The target is a cytidyltransferase-like domain-containing protein from unclassified Candidatus Peregrinibacteria.

Target sequence: MNKKILVMVFGTFDYLHAGHENLFRQARELGDEIIAVVAKDKTVKAIKGHSPDHSEKERIENLKATGWADQIVLGHHKDRTKAIKEFKPDVIALGYDQFAFTYRLEKLLMDIHLNTKIVRLKPYRPDIYKSSILREKLIEESARVNV

Starting nanobody, numbered sequentially along the chain: EVQLVESGGGLVQAGDSLRLSCTASGRISSNYAMAWFRQAPGKEREFVSVIDRIYGYIDYADSVRGRFSISADSAKNTVYLQMNSLKPEDTAVYYCAVFEWTRLRPDVYINKKIHWGQGTQVTVSS

Modelled complex:
Amino acid sequence: MNKKILVMVFGTFDYLHAGHENLFRQARELGDEIIAVVAKDKTVKAIKGHSPDHSEKERIENLKATGWADQIVLGHHKDRTKAIKEFKPDVIALGYDQFAFTYRLEKLLMDIHLNTKIVRLKPYRPDIYKSSILREKLIEESARVNV
Amino acid sequence: EVQLVESGGGLVQAGDSLRLSCTASGRISSNYAMAWFRQAPGKEREFVSVIDRIYGYIDYADSVRGRFSISADSAKNTVYLQMNSLKPEDTAVYYCAVFEWTRLRPDVYINKKIHWGQGTQVTVSS
């Protein structure tokens, strides 16, 4: 089996749009295979105070249909690092709003002796959407990877 | 080595305002963000606000949006958190953080180090 550069991304992926597509495009430039970790409904509710519009099963199915990721797995609520231990990615690509997760990741990676690089993704540029589409912030909120 | 010094904490009543400041000393690369986190007793440290120098963002946790305002004086490597309409639930130790990145190549940044201050206590009585 040839070794490939494995990239892991985390997010809710509730309503897929150009921001999510851009996230996966950036991730593809970092490696050969992308694993997307989809947050559980319970995790999203704990973080954001409300459930996603789509169930975790629906969000996985919708993301799978795009072909943007090579693997899609459901995350874990209590131990959000469990996918990292299982798949041992070479790169973790993080979105803008994941500073708390970055904090935990540095400690974890030292403890389990992984040489994983943590890459900060560029935000999606909405400069072409500064007219009426800004009123629909819910559509653009997913330009940030949330966990 | 980067050192962070927070100040401005204290005891206030609900509805009052406080202004926190955090000054970074030492050499920081130009690829950084400054953030505020907080930790109440028995709870996990949680994100409050960030001002991101790489991509030009300002962001807030939903629980403080509209009440807190982050700003920076880059000439002094200082970040401020203006906290208005304080509630007892805002009671916590507030930590300043600097997230440093290394530019591996154009448009690719990897985490280098997270620097933390020692924290400043904010207590909001009802």

Nothing here is measured in a lab: both the structures and the effect of each change are computer predictions.

## Step 1: Y109I

What does isoleucine do in place of the binder's CDR3 tyrosine Y109?

Result: The variant is predicted to bind far more weakly, and the starting design remains the current lead. Y109 makes a backbone-to-backbone hydrogen bond with target R120, while the variant cannot be placed reliably. Isoleucine has the same backbone groups, so its branched shape may be what disturbs the loop.

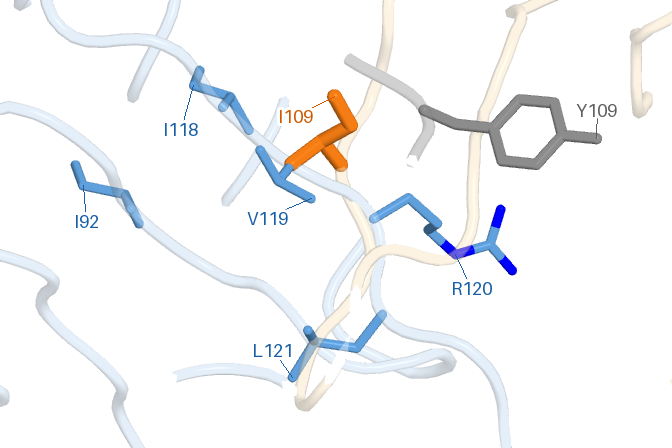
Y109I overlaid on the earlier pose near target V119, R120 and L121, with the old side chain gray, the new one orange and target residues blue. Throughout, dashed lines are the polar contacts of just the one model drawn; some don't hold up in repeat predictions, and the text doesn't count them.

## Step 2: I114P

How does proline fare at position 114, late in CDR3?

Result: It is predicted to be very damaging and is dropped. I114 rests against target E106, but with proline no dependable complex emerges. Proline restricts the backbone and lacks an amide hydrogen, either of which could upset this stretch.

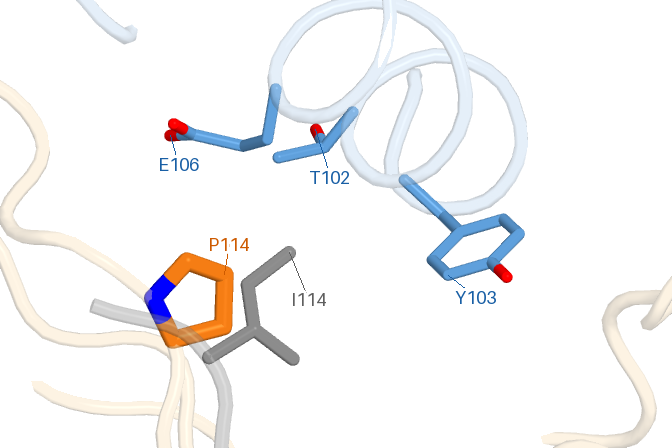
I114P beside target T102, Y103 and E106.

## Step 3: F99L

What happens when the binder's F99, in CDR3, becomes leucine?

Result: The change is predicted to be tolerated, without displacing the current lead. The phenylalanine touches target F99 and T102; leucine reaches only target F99. As the binder shifts, its D52 meets target F99, its F47 leaves that ring, and its E44 loses a salt bridge to target R104. A smaller hydrophobic group seems adequate in this setting.

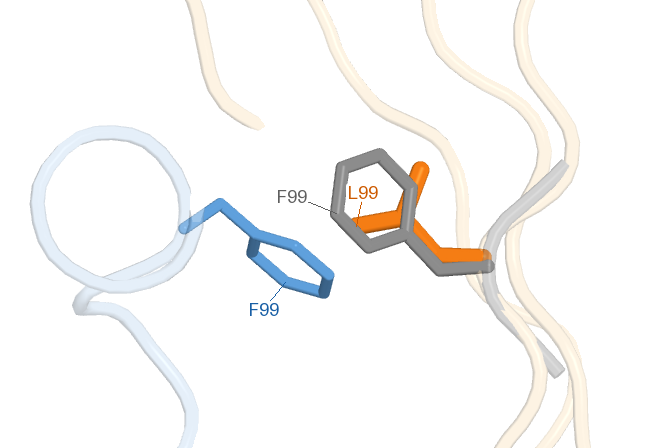
F99L beside target F99, with the old binder overlaid on the new pose.

## Step 4: A33G

What follows from turning A33, in CDR1, into glycine?

Result: This is expected to hurt badly, so alanine stays. A33 lies against target F99, and the glycine variant has no trustworthy pose. Removing the methyl group may leave a gap beside the ring or make the loop too flexible.

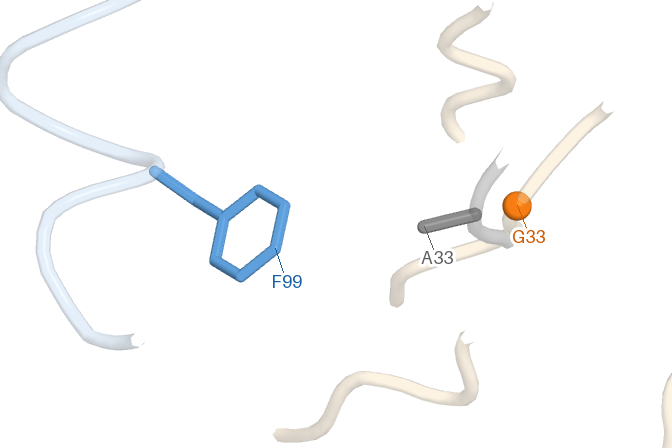
A33G overlaid on the earlier pose beside target F99.

## Step 5: D107G

What is the effect of replacing the CDR3 aspartate D107 with glycine?

Result: The variant is predicted to bind much more tightly and becomes the current lead. D107 lies against target K122 and forms a salt bridge with it, whereas glycine only grazes target Q26, R120 and K122. Elsewhere, binder D52 gains contact with target F99, and the backbone of binder I114 hydrogen-bonds to target E106. Glycine's small size and flexibility may let the loop settle in a way that outweighs the lost charge pair.

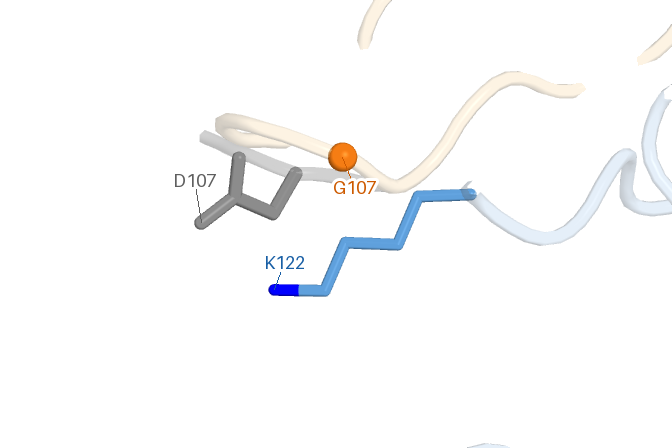
D107G beside target K122.

## Step 6: F99L

With G107 in place, how does leucine fare at binder position 99?

Result: This time it is predicted to weaken binding greatly and is discarded. Leucine again keeps target F99 and loses T102. Binder N111 gains a hydrogen bond to target E106, but binder I114 loses its own, and binder A33 parts from target F99. The arrangement favored by G107 may depend more on the full ring: a change tolerated in one design can be costly in its close relative.

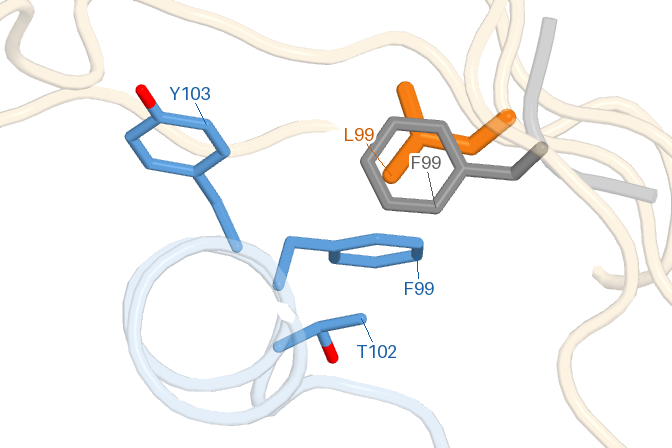
F99L among target F99, T102 and Y103.

## Step 7: G107R

What does arginine do at CDR3 position 107?

Result: The variant is expected to be a far weaker binder, so glycine is retained. G107 sits lightly by target Q26, R120 and K122, and arginine yields no reliable pose. Its positive charge may repel the two basic residues. Since glycine also outperforms aspartate, limited room or a need for flexibility is plausible too.

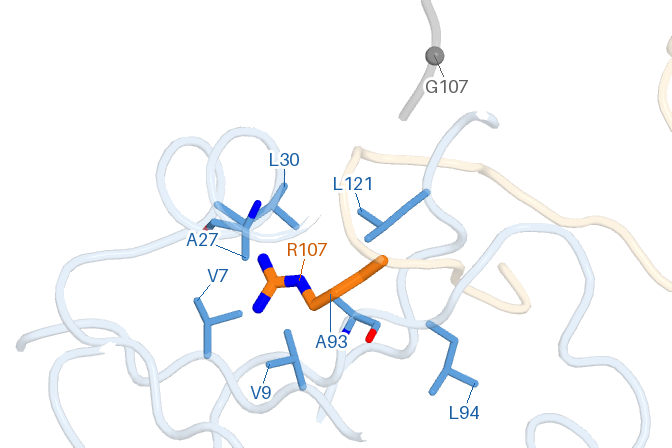
G107R overlaid on the earlier pose near target A27, L30, L94 and L121.

## Step 8: N111L

How does swapping the CDR3 asparagine N111 for leucine play out?

Result: It is predicted to strengthen binding, and D107G+N111L becomes the current lead. Leucine preserves asparagine's side-chain contact and backbone hydrogen bond with target I118, and also reaches target T102 and E106. Binder G107 gains a backbone hydrogen bond with target K122, although binder Y55 loses touch with K122 and binder W101 with target F99. Leucine probably suits the nonpolar parts of this patch better than an amide does.

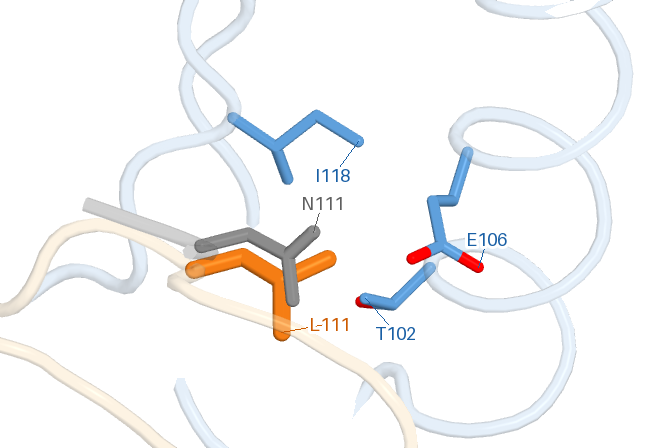
N111L among target T102, E106 and I118.

## Step 9: I110L

What happens when I110, in CDR3, becomes its isomer leucine?

Result: Predicted binding is about the same, and the current lead stands. Both residues lean on target K117. The pose shifts and binder L104 meets target V119, to no evident benefit. Either shape seems to suit the lysine's hydrocarbon stem.

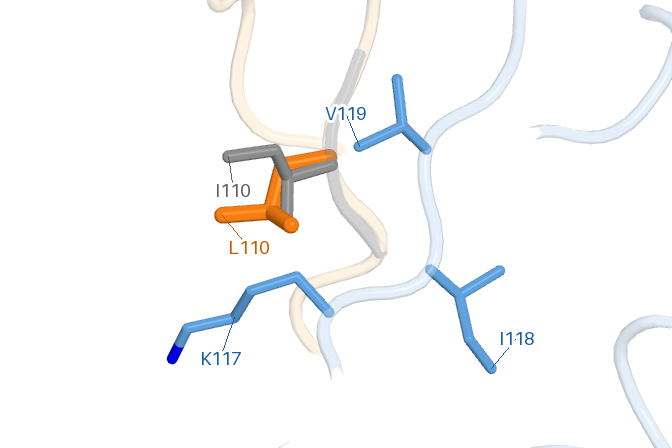
I110L beside target K117, I118 and V119.

## Step 10: R105S

What comes of shortening the CDR3 arginine R105 to serine?

Result: The change is expected to neither help nor hurt, and is not kept. R105 forms a salt bridge with target E29, while serine has no lasting target contact. The bridge may contribute little, as often happens when water competes for the charges.

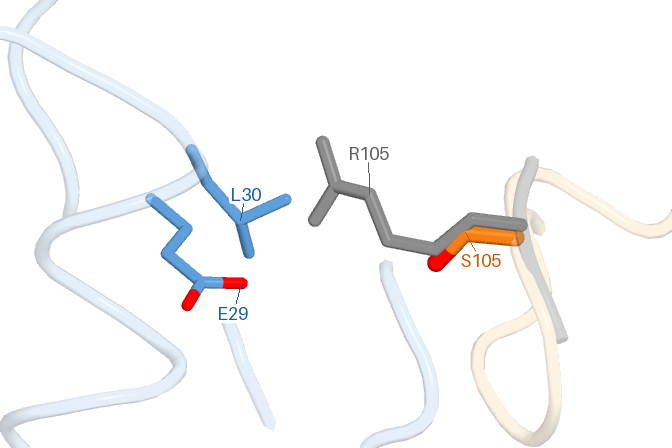
R105S near target E29 and L30.

## Step 11: Y109H

How does histidine fare in place of Y109 in CDR3?

Result: It is predicted to be tolerated, though the current lead keeps tyrosine. The backbone hydrogen bond with target R120 survives. Given the predicted cost of isoleucine in the starting design, a flat ring, or simply no branch next to the backbone, may be what this position needs.

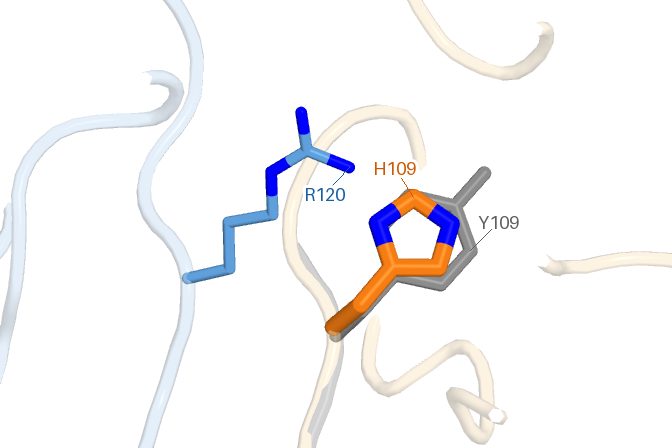
Y109H beside target R120.

## Step 12: L104Y

What does enlarging the binder's L104, in CDR3, to tyrosine do?

Result: The variant is expected to be an equally good binder and is not carried forward. Leucine only brushes target L30; tyrosine settles against it as the pose shifts. The added contact may be too peripheral to matter.

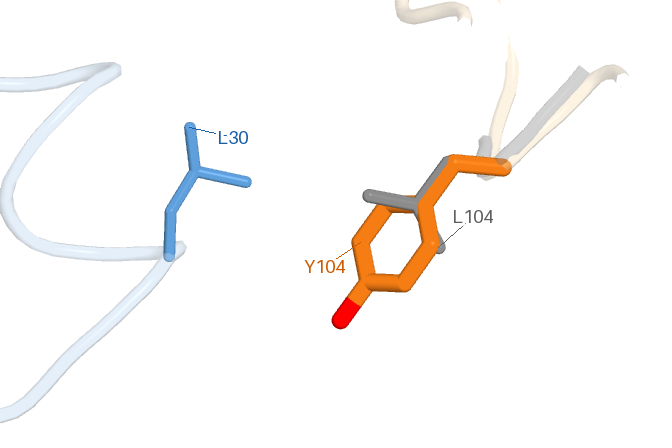
L104Y beside target L30.

## Step 13: D52Q

What is the effect of glutamine in place of the CDR2 aspartate D52?

Result: It is predicted to be highly damaging, so aspartate stays. D52 touches target F99 and forms a salt bridge with target R120; glutamine offers only a hydrogen bond to R120. The pose shifts, separating binder F47 from target F99 and binder Y55 from R120. New contacts form, from binder N31 and Y109 to R120 and from binder Y57 to the backbone of target D97, but do not compensate. A short, negatively charged side chain probably holds this central arginine best.

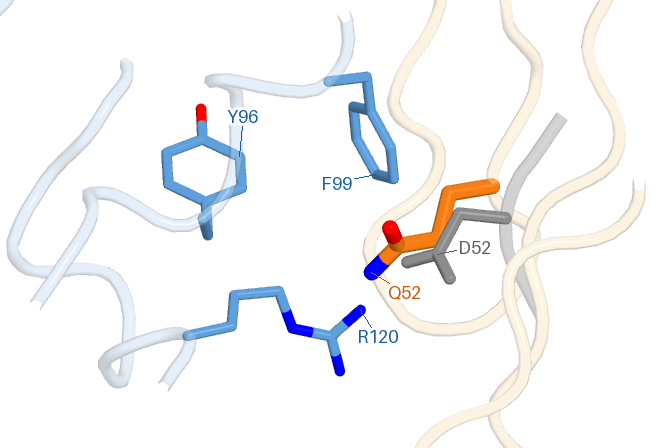
D52Q among target Y96, F99 and R120.

## Step 14: R105L

What happens with leucine at CDR3 position 105?

Result: Binding is predicted to be essentially unchanged, and the current lead holds. Arginine's salt bridge with target E29 gives way to glancing contact with target E29 and L30. Like serine, leucine suggests that this charge pair is dispensable.

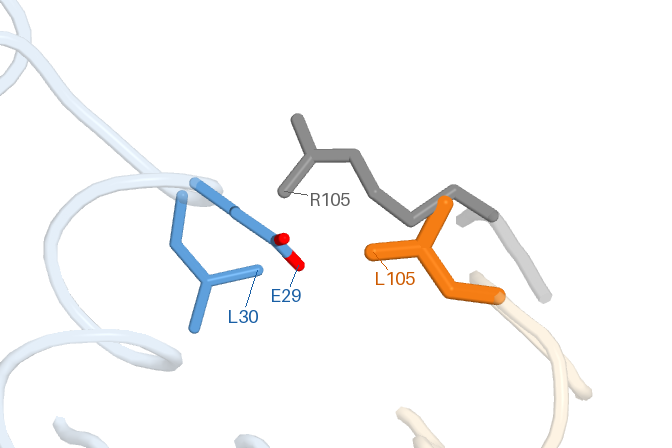
R105L near target E29 and L30.

## Step 15: Y57N

How does the design respond when Y57, in CDR2, becomes asparagine?

Result: The swap is predicted to be tolerated but is not adopted. Tyrosine lies across target Y96, D97 and F99, while asparagine just skims target Y96 and K130. Binder F47 also loses target F99. The contacts do not explain why these losses cost so little.

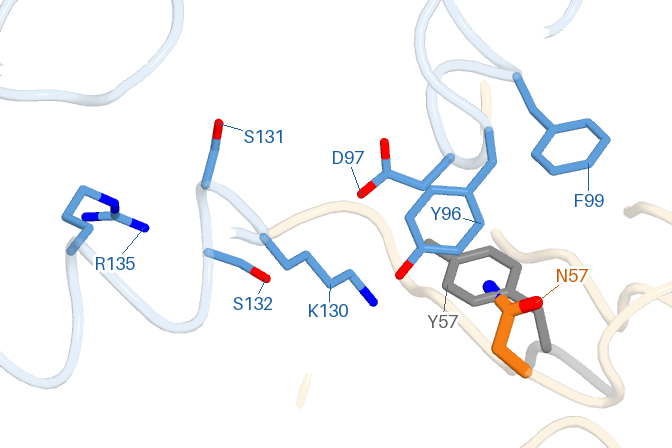
Y57N near target Y96, D97, F99 and K130.

## Step 16: I58R

What does arginine do in place of I58 in CDR2?

Result: The variant is predicted to bind about as tightly as the current lead, which stays. Isoleucine has only faint contact with target L138, and arginine finds no consistent partner. The position appears to lie at the rim of the interface.

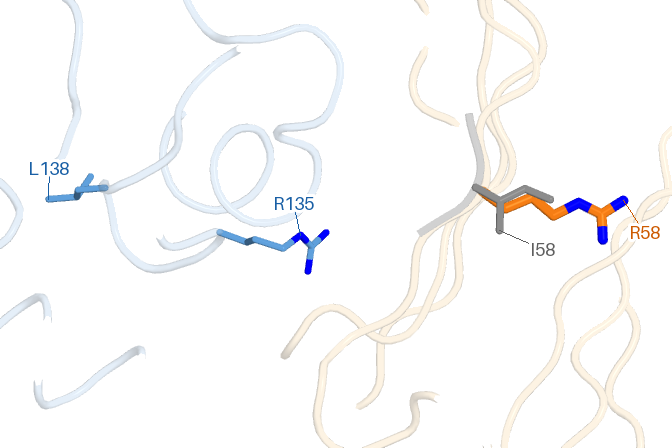
I58R near target R135 and L138.

## Step 17: F99P

How does proline fare at the binder's position 99 in CDR3?

Result: It is expected to hurt greatly and is dropped. Proline keeps contact with target F99 but not T102, and the pose shifts. Binder A35 and F37 meet target F99, while binder Y57 trades that ring for a hydrogen bond to the backbone of target D97. Binder R45 loses target Y103. As with leucine in step 6, a smaller residue seems unable to replace the ring once G107 is present.

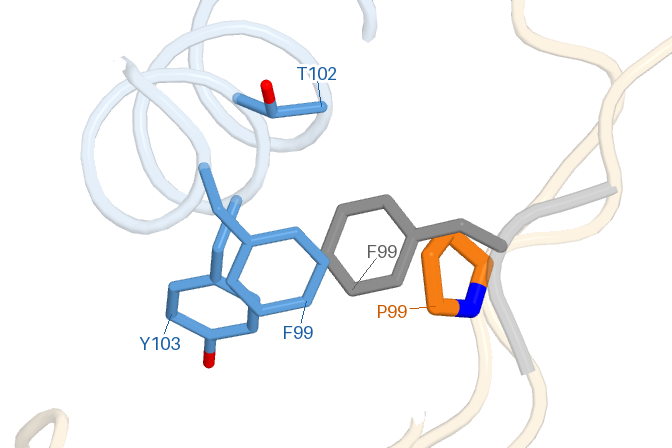
F99P among target F99, T102 and Y103.

## Step 18: V108I

What follows from lengthening V108, in CDR3, to isoleucine?

Result: No real difference in binding is predicted, so valine remains. Both residues make only slight contact with target Q26, V119, R120 and K122, and the extra carbon apparently finds nothing to fill.

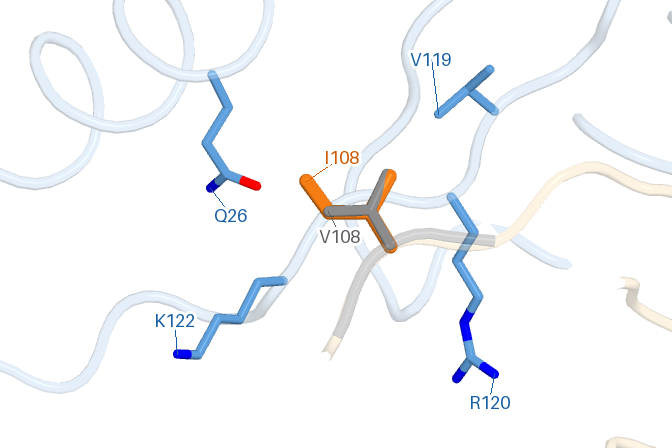
V108I near target Q26, V119, R120 and K122.

## What this target wants

The best design overall is D107G+N111L, which has a confidently modelled interface and is predicted to bind far more tightly than the start.

Final sequence: EVQLVESGGGLVQAGDSLRLSCTASGRISSNYAMAWFRQAPGKEREFVSVIDRIYGYIDYADSVRGRFSISADSAKNTVYLQMNSLKPEDTAVYYCAVFEWTRLRPGVYILKKIHWGQGTQVTVSS

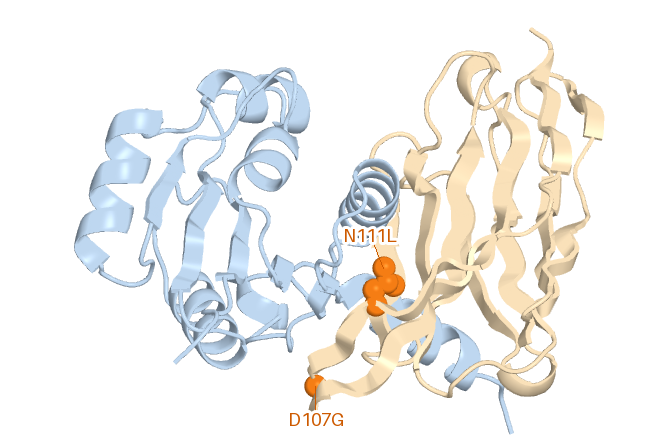
The whole final complex, with the target pale blue, the binder pale orange and the side chains that differ from the start as orange spheres.

The predictions favor a close fit around target F99, which is surrounded by binder A33, F47, V50, D52, Y57 and F99. Within that group, they favor keeping alanine's methyl at 33, an aromatic ring at 99, and an aspartate at 52 to pair with target R120. Binder F37, R45, I114 and W116 cover target Y103, and binder E44 pairs with target R104, though of these only 114 is tested.

They also favor a CDR3 whose backbone hydrogen-bonds along the target at I118, R120 and K122. That goes with glycine at binder position 107, a ring such as tyrosine or histidine at 109, and hydrophobic leucine at 111. Binder positions 57, 58, 104, 105, 108 and 110 accept the substitutions tried, with no predicted gain.

The binder changes to avoid are glycine at 33, glutamine at 52, leucine or proline at 99 alongside G107, a charged side chain at 107, isoleucine at 109 and proline at 114. Salt bridges need judging one by one: the bridge to target R120 appears important, the one to E29 optional, and the one to K122 worth trading for glycine.